# Mutating a minibinder against a DUF1579 domain-containing protein

The surface this binder covers, on a DUF1579 domain-containing protein from an Acidimicrobiia bacterium, is built from strands and loops. The strands mix aromatic and aliphatic side chains with charged ones, and one loop presents a tryptophan beside a phenylalanine. All structures and binding effects described here come from computation, not experiment.

Target sequence: MKNETLTDLDVLIGEWELELSGAWFLDSLDTTHHGRATFSWMDDAFVVMHSTMEGDPMWEMVFGRSDANEQLYVLYHDDRGVCRLFDVTFDDTTWEMSREDPDFHQRFLSDLEPDLIRGRWEASDDQGETWRKDFDLVFKRA

Starting binder, 81 residues: PTEEEEEIRLKLIRIQMIVLLADGKKMSREEIARETARRFKEKYPEIDVSEEEAAEIADELYDKVKQDLRRMPFNLKFLVK

Here is the predicted structure of the unmutated complex.
Amino acid sequence: MKNETLTDLDVLIGEWELELSGAWFLDSLDTTHHGRATFSWMDDAFVVMHSTMEGDPMWEMVFGRSDANEQLYVLYHDDRGVCRLFDVTFDDTTWEMSREDPDFHQRFLSDLEPDLIRGRWEASDDQGETWRKDFDLVFKRA
Amino acid sequence: PTEEEEEIRLKLIRIQMIVLLADGKKMSREEIARETARRFKEKYPEIDVSEEEAAEIADELYDKVKQDLRRMPFNLKFLVK
């Protein structure tokens, strides 16, 4: 039986094509990069995501909940050995992830549809007073 | 150079350094600055910045670029082609 606190995430399950653009680290004259993401259930208890960008590992996620309340969290990790815990907000039209750590704040904001997620990553160096876009990321169901 | 042209030059030098650092090879700060400048001149020969000037700019950007890479929501090694 799937974890009831995570059943709203069922809409993510499956394969997605990724499009990365609008990044400060890209030559914006010619660059959209393409990747893939796969969401699946792990042990009927967690939703996990694996992703690649241009065939290279991108990032991984494990969605779960606080056992103290109903707050959704995701453990983000990647092959740099970076591990980040984000608060998750999720409903029929929105998927957002955010973290507020002492060195910087970081968030992913997106509009959610059954076959299309239009999102962006942002960071703040001033405790959330101002935010800069790192890049846009679009998920299209494969 | 106009303010806009200067911003473009800084952006393009920064991009070359990002790609070099994403590759992950062990290189000193000086080696990174020189290689960044060399790649910048190879890719954008039309931009009127000497290799020496590009290396100085790269060295000035080094700490900020490393910090920005650390903060990224995933590694950027896909840029190394």
């Amino acid at each position: 039986m799937k974890n009831e606190t995570l059943t709203d995430l069922d809409v993510l399950i499956g394969e997605w094509e990724l499009e990365l653009s609008g990044a400060w680290f890209l030559d914006s004259l010619d660059t959209t990069h393409h990747g893939r993401a796969t969401f699946s259930w792990m042990d009927d208890a967690f939703v996990v995501m694996h992703s690649t960008m241009e065939g290279d590992p991108m990032w991984e996620m494990v969605f779960g909940r606080s056992d103290a309340n109903e707050q959704l969290y995701v453990l983000y990790h990647d092959d740099r050995g970076v591990c980040r815990l984000f608060d998750v907000t999720f409903d029929d039209t929105t998927w957002e992830m955010s973290r507020e750590d002492p060195d910087f704040h970081q968030r992913f904001l997106s509009d959610l549809e059954p076959d299309l997620i239009r999102g962006r990553w942002e960071a703040s160096d001033d405790q959330g007073e101002t935010w800069r876009k790192d890049f846009d990321l679009v998920f299209k169901r494969a | 150079p106009t303010e806009e042209e200067e911003e473009i030059r800084l952006k393009l030098i920064r991009i070359q350094m990002i790609v070099l650092l994403a590759d992950g090879k062990k290189m000193s700060r000086e080696e990174i600055a020189r290689e960044t400048a060399r790649r910048f001149k190879e890719k954008y020969p039309e931009i009127d910045v000497s290799e020496e000037e590009a290396a100085e700019i790269a060295d000035e950007l080094y700490d900020k670029v490393k910090q920005d890479l650390r903060r990224m929501p995933f590694n950027l090694k896909f840029l190394v082609k």

The binder meets this surface with its first helix, the end of its third helix and the loop that follows. Each trial mutates the best design so far, called the incumbent, and is compared with it.

## Trial 1: Arginine in place of Leu79

The binder's loop residue Leu79 grazes target Phe25, Leu26 and His33. Set against the incumbent, the arginine variant is predicted to bind less well. No reliable bound arrangement emerges, perhaps because a charge sits poorly beside these largely nonpolar neighbors.

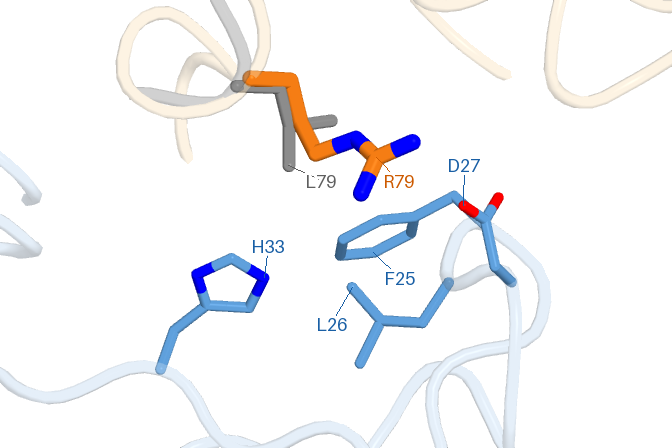
Arginine (orange) in place of binder Leu79 (gray), with target Phe25, Leu26 and His33 (blue). Dashes in these pictures mark polar contacts in a single prediction; some don't hold up in repeat predictions, and the text doesn't count them.

## Trial 2: Valine in place of Ile15, isoleucine in place of Leu79

Ile15, on the binder's first helix, rests against target Asp27, while Leu79 skims target Phe25, Leu26 and His33. The pair likely makes predicted binding neither tighter nor looser, and is not kept. Val15 still meets target Asp27, Ile79 leans on target Phe25, and binder Lys43 gains a salt bridge to target Asp27. These aliphatic exchanges appear tolerated together.

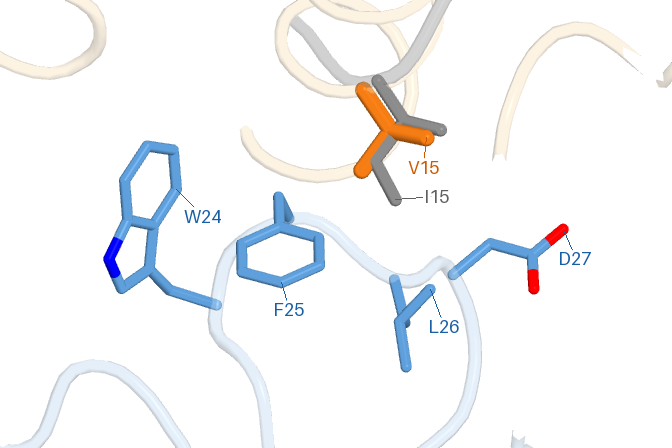
Valine in place of binder Ile15, with target Trp24, Phe25, Leu26 and Asp27.

## Trial 3: Tyrosine in place of Lys11

Lys11, also on the first helix, only brushes target Leu26 and Ser28. With tyrosine there, the modelled binder plausibly binds about as well, so the incumbent stays. Tyr11 hydrogen-bonds to the backbone of target Leu26, while binder Arg70 loses its salt bridge to target Asp103. Gain and loss may cancel, or neither may matter much.

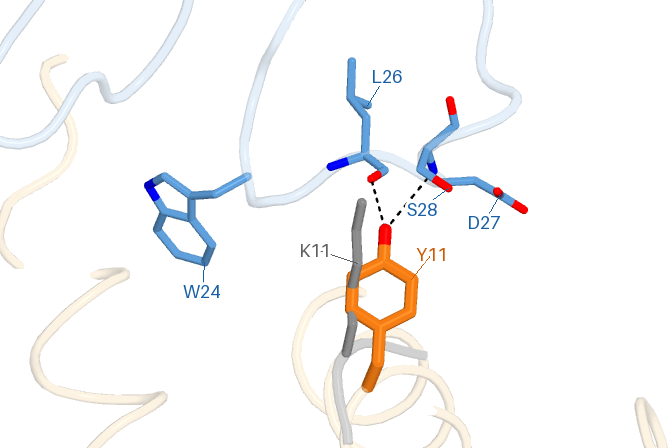
Tyrosine in place of binder Lys11, with target Leu26, Asp27 and Ser28.

## Trial 4: Phenylalanine in place of Lys11, methionine in place of Lys77

Both binder lysines make glancing contacts, Lys11 with target Leu26 and Ser28, and Lys77 with target Asp56 and Asp79. Modelling suggests that the binder loses affinity. It cannot be placed on the target with confidence. Removing a positive charge near two aspartates may contribute, but the mutations are not tested separately.

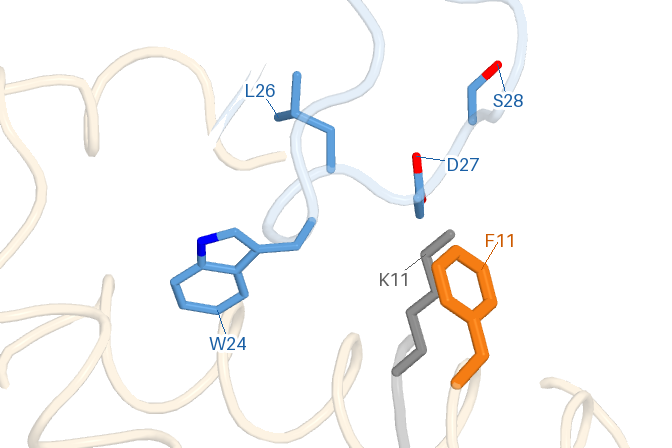
Phenylalanine in place of binder Lys11, with target Leu26, Asp27 and Ser28.

## Trial 5: Arginine in place of Ile18

Ile18, on the first helix, lies against target Trp24 and Phe25. In this incumbent, arginine seems unfavorable to predicted binding. The model offers no dependable complex. In this setting, the loss of nonpolar contact with the two rings may go uncompensated.

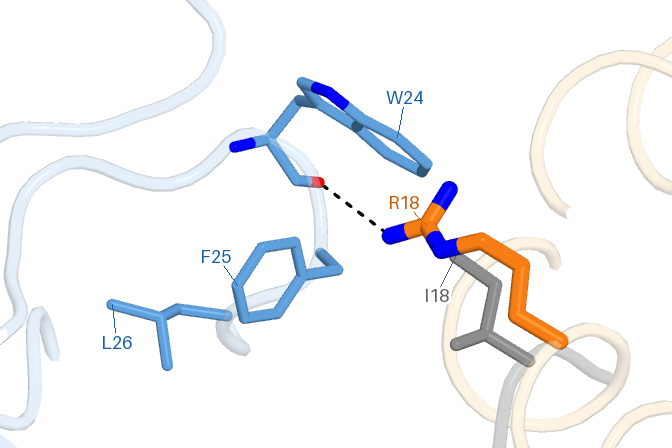
Arginine in place of binder Ile18, with target Trp24, Phe25 and Leu26.

## Trial 6: Tyrosine in place of Asn75

Asn75, in the binder's loop, hydrogen-bonds to target Asp79 and rests on target Arg80. Compared with the incumbent, the tyrosine variant has inferior computed binding. Its position on the target is uncertain. A bulky ring may fit this charged spot less well than an amide.

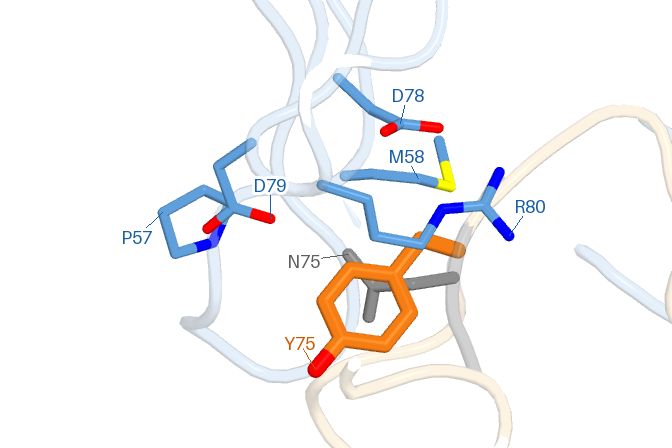
Tyrosine in place of binder Asn75, with target Asp78, Asp79 and Arg80.

## Trial 7: Histidine in place of Arg70, isoleucine in place of Lys77

Arg70, on the third helix, makes a backbone hydrogen bond to target Arg84 and a salt bridge to target Asp103. Binder Lys77 just reaches target Asp56 and Asp79. The pair is expected to make a looser binder. No convincing complex forms. Losing two positive charges near acidic residues is a possible cause, though neither mutation can be blamed individually.

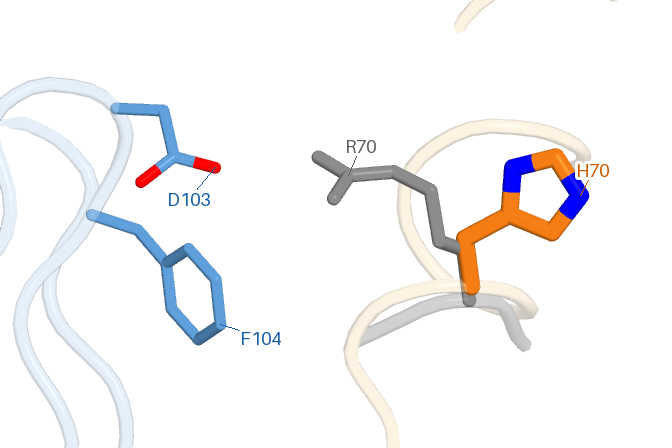
Histidine in place of binder Arg70, with target Asp103 and Phe104.

## Trial 8: Phenylalanine in place of Tyr44, alanine in place of Leu76

Of these binder loop residues, Tyr44 grazes target Asp27 and Leu76 presses on target Phe25. With both replaced, predicted binding is plausibly unchanged, and neither mutation is kept. Neither new side chain holds a lasting contact, and binder Met72 loses touch with target Asp134 and Phe135. New contacts may compensate: binder Lys64, Arg70 and Phe74 engage target Asp125, Arg80 and Phe25, respectively.

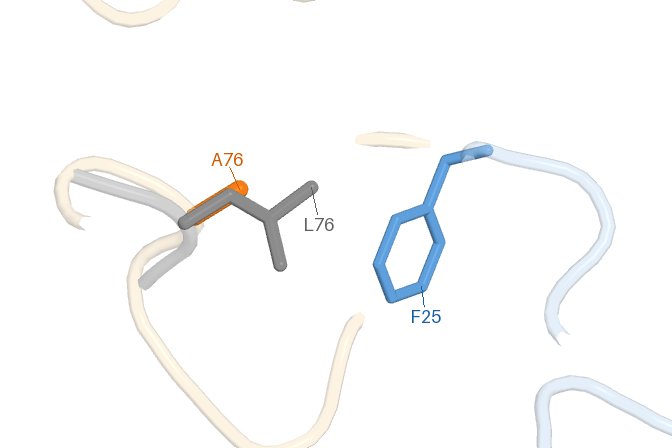
Alanine in place of binder Leu76, with target Phe25.

## Trial 9: Histidine in place of Leu79

Binder Leu79 lightly touches target Phe25, Leu26 and His33. Modelling suggests that histidine costs affinity. The bound arrangement is unresolved. Taken with the arginine and isoleucine variants, this suggests that even a peripheral position can prefer an aliphatic side chain.

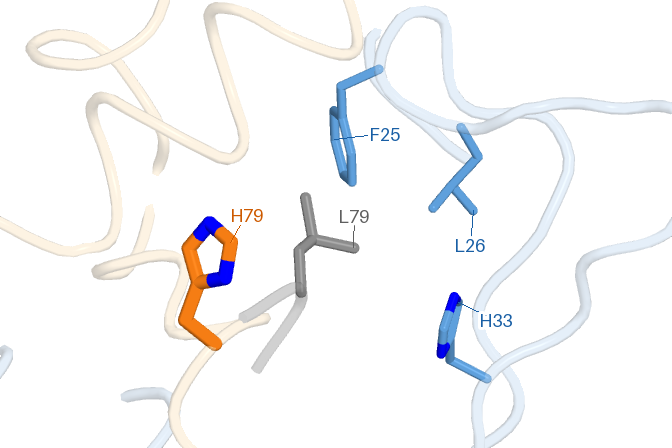
Histidine in place of binder Leu79, overlaid on the earlier design's pose, with target Phe25, Leu26 and His33.

## Trial 10: Tryptophan in place of Phe74

The binder's loop residue Phe74 nestles among target Leu20, Met58, Trp59 and Phe135, with a backbone hydrogen bond to target Tyr76. Tryptophan seems unfavorable to computed binding. No trustworthy placement results, possibly because the larger ring overfills this hydrophobic pocket.

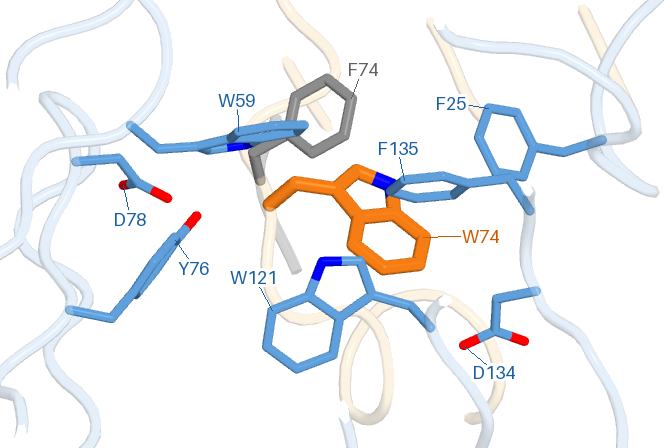
Tryptophan in place of binder Phe74, with target Trp59, Tyr76 and Phe135.

## Trial 11: Glutamine in place of Asn75

Binder Asn75 hydrogen-bonds to target Asp79 and lies against target Arg80. Set against the incumbent, the glutamine variant has superior predicted binding and replaces it. Gln75 keeps both contacts, while binder Lys43 gains a salt bridge to target Asp27 and binder Arg70 a backbone hydrogen bond to target Arg80. The extra methylene may let the binder settle better while preserving the amide chemistry.

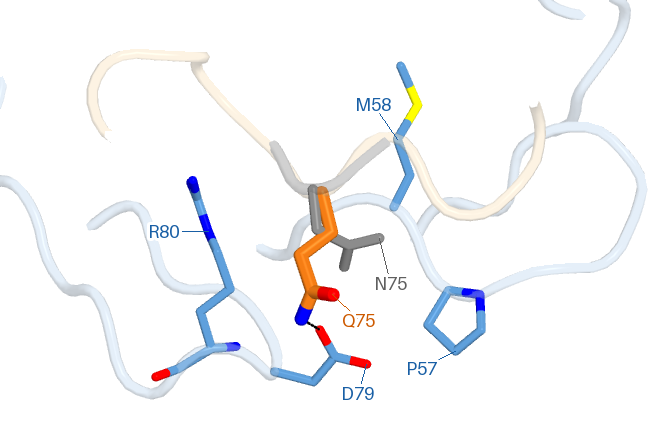
Glutamine in place of binder Asn75, with target Asp79 and Arg80.

## Trial 12: Glutamine in place of Arg14, arginine in place of Ile18

On the first helix, Arg14 has no persistent target contact, and Ile18 rests on target Trp24 and Phe25. The pair likely makes a far looser binder in the model. Without a credible complex, contacts cannot show how the mutations share the loss.

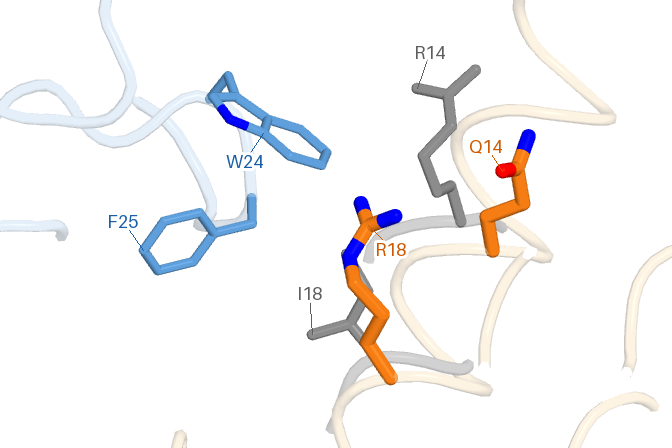
Glutamine in place of binder Arg14 and arginine in place of binder Ile18, with target Trp24 and Phe25.

## Trial 13: Arginine in place of Ile18

Ile18, against target Trp24 and Phe25, is now mutated alone in the binder carrying Gln75. With arginine in place, predicted binding is plausibly far worse. Again no reliable complex appears. This mutation needs no partner to cause a large loss here, perhaps because nothing replaces the isoleucine's packing.

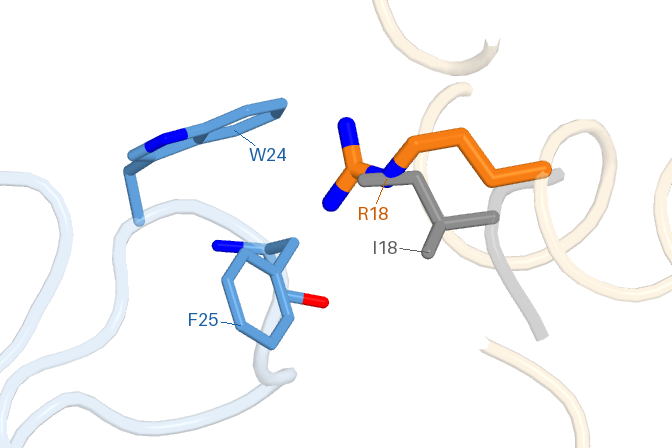
Arginine in place of binder Ile18, with target Trp24 and Phe25.

## Trial 14: Valine in place of Ala55, tyrosine in place of Asp68

On the third helix, Ala55 makes no lasting target contact, and Asp68 lies against target Trp24. Modelling suggests that the binder loses affinity. Val55 remains unengaged, while Tyr68 contacts target Trp24 and Arg132. Target Asp27 gains contact with binder Lys11 but loses its salt bridge to binder Lys43. These contacts do not clearly explain the decline.

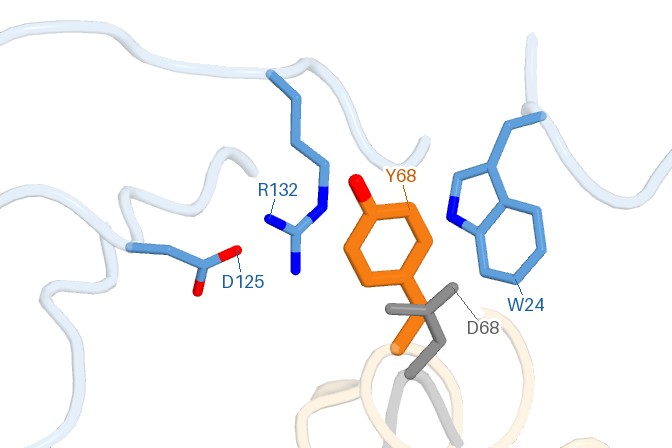
Tyrosine in place of binder Asp68, with target Trp24, Asp125 and Arg132.

## Trial 15: Tryptophan in place of Phe74

In the binder carrying Gln75, Phe74 still sits among target Leu20, Met58, Trp59 and Phe135 and bonds through its backbone to target Tyr76. Tryptophan seems strongly unfavorable to predicted binding. The complex is again uncertain, consistent with a pocket too snug for an indole.

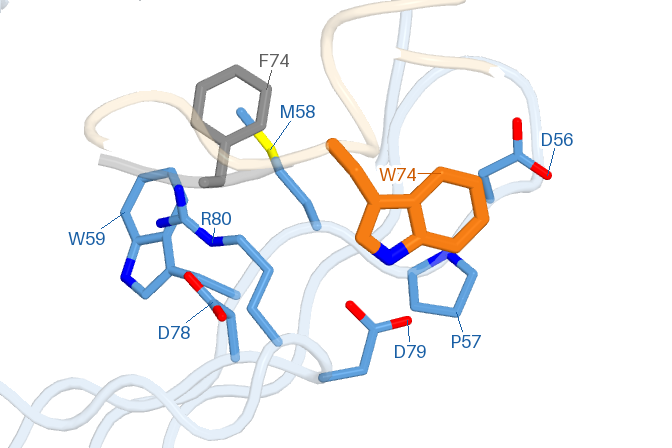
Tryptophan in place of binder Phe74, overlaid on the earlier design's pose, with target Met58, Trp59 and Asp78.

## Trial 16: Glutamine in place of Arg14

Binder Arg14, which holds no consistent target contact, is now mutated alone. Against the incumbent, the variant's computed binding is inferior. Gln14 merely brushes target Trp24, so direct contacts do not explain the loss. The arginine's charge or reach may matter.

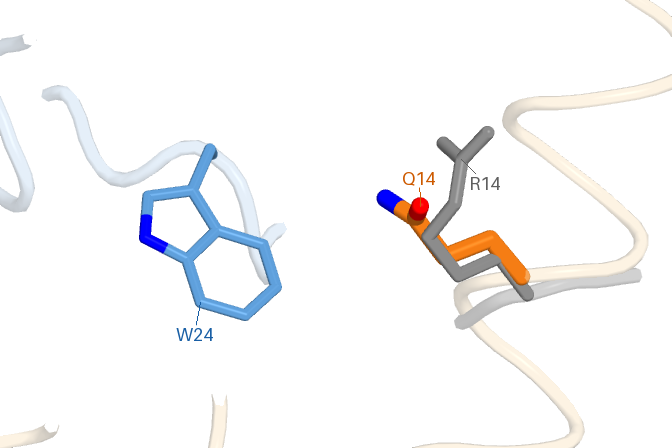
Glutamine in place of binder Arg14, with target Trp24.

## Trial 17: Tyrosine in place of Asp68, lysine in place of Arg70

Binder Asp68 touches target Trp24, and binder Arg70 makes backbone hydrogen bonds to target Arg80 and Arg84. The pair is predicted to make a tighter binder, and both mutations join Gln75 in the incumbent.

Lys70 keeps the backbone bonds, and Tyr68 lies against target Trp24 and Arg132, whose flat groups suit an aromatic ring. Binder Arg14 and Leu69 also close on target Trp24, and binder Lys11 on target Asp27. This may outweigh losing the Lys43 salt bridge and the contacts of binder Phe74 and Leu79 with target Trp59 and Phe25, respectively. Since Tyr68 made the same contacts in the weaker variant with Val55, it cannot take sole credit.

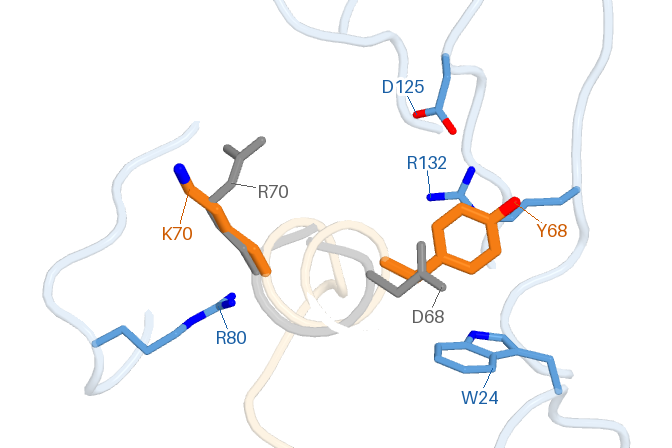
Tyrosine in place of binder Asp68 and lysine in place of binder Arg70, with target Trp24, Arg80 and Arg132.

## Trial 18: Arginine in place of Ile18

Binder Ile18 still rests against target Trp24 and Phe25. With arginine in place, the modelled binder plausibly binds better, and it becomes the incumbent.

Arg18 hydrogen-bonds to the backbone of target Phe25, and the first helix's contacts shift. Binder Leu10 and Ile13 meet target Trp24, binder Arg14 moves its packing from target Trp24 to Phe25, and binder Lys11 and Ile15 leave target Asp27. Only Tyr68 and Lys70 distinguish this background from that of trial 13, so together they may permit an arrangement that accommodates the arginine.

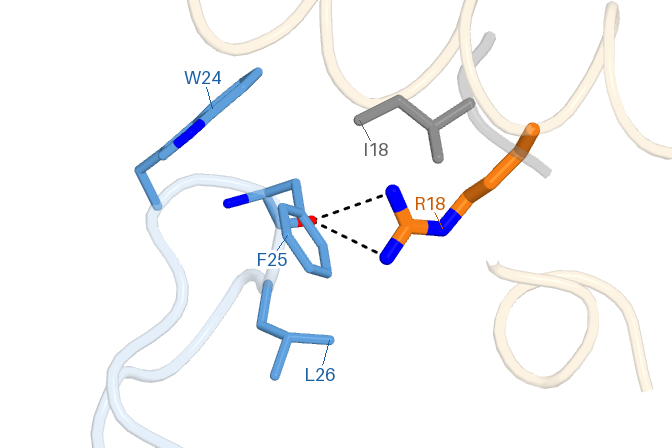
Arginine in place of binder Ile18, with target Trp24, Phe25 and Leu26.

## Trial 19: Glutamine in place of Arg14

Binder Arg14 now hydrogen-bonds to the backbone of target Trp24 and Leu26 and lies against target Phe25. Modelling suggests a large loss of affinity, and the incumbent stays. The variant finds no dependable placement. Shorter and neutral, glutamine probably cannot reproduce the arginine's bridging hydrogen bonds.

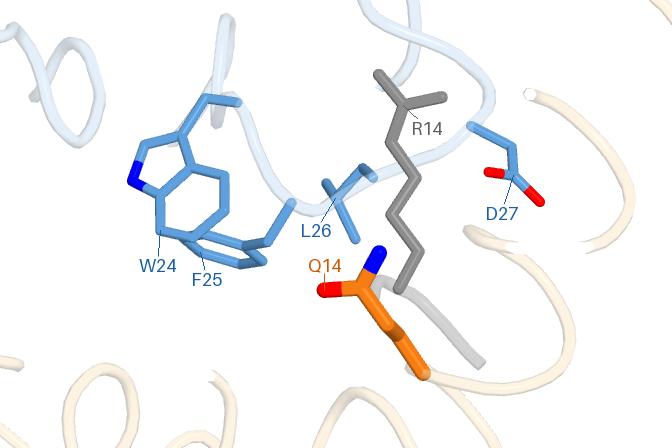
Glutamine in place of binder Arg14, with target Trp24, Phe25 and Leu26.

## The resulting design

The best design is that of trial 18, carrying Arg18, Tyr68, Lys70 and Gln75. It is predicted to bind far better than the starting binder, and its interface is modelled with confidence.

Final sequence: PTEEEEEIRLKLIRIQMRVLLADGKKMSREEIARETARRFKEKYPEIDVSEEEAAEIADELYDKVKQYLKRMPFQLKFLVK

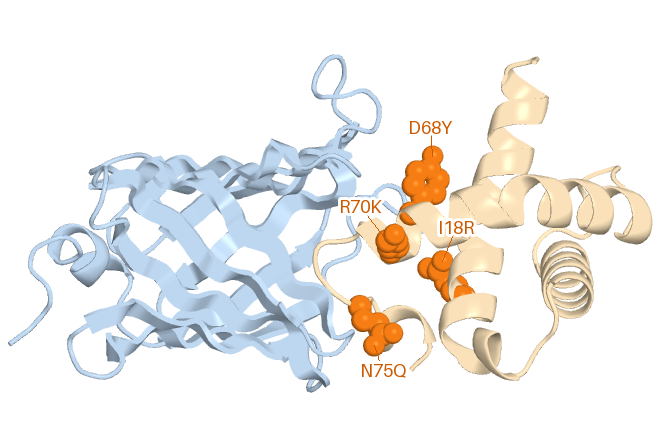
The whole final complex, with the target pale blue, the binder pale orange and side chains that differ from the start as orange spheres.

## What this target wants from a binder

The predictions favor an interface built around binder positions 69 to 74, which make backbone hydrogen bonds to target Tyr76, Arg80, Arg84 and Gln106. Within this stretch, Arg71 pairs with target Asp125, Met72 covers target Trp24 and Phe25, Pro73 meets target Trp121 and Phe135, and Phe74 occupies the hydrophobic pocket. Binder Phe78 adds aromatic contact nearby. Of these five side chains only Phe74 is tested, and phenylalanine is preferred to tryptophan.

Around that core, the models favor glutamine at binder position 75, although its hydrogen bond to target Asp79 is absent from the final complex, and an aliphatic residue at 79. They also favor tyrosine at 68 together with lysine at 70. On the first helix, they prefer arginines at 14 and 18, bonding to the target backbone from Trp24 to Leu26, with nonpolar Leu10, Ile13 and Met17 against target Trp24.

The predictions argue against larger rings at binder positions 74 and 75, arginine or histidine at 79, and glutamine at 14. Replacing binder Lys77 deserves caution, though it is tested only in pairs. Arginine at 18 is favored only once Tyr68 and Lys70 are present, so a mutation rejected in one design can merit another trial after the interface changes.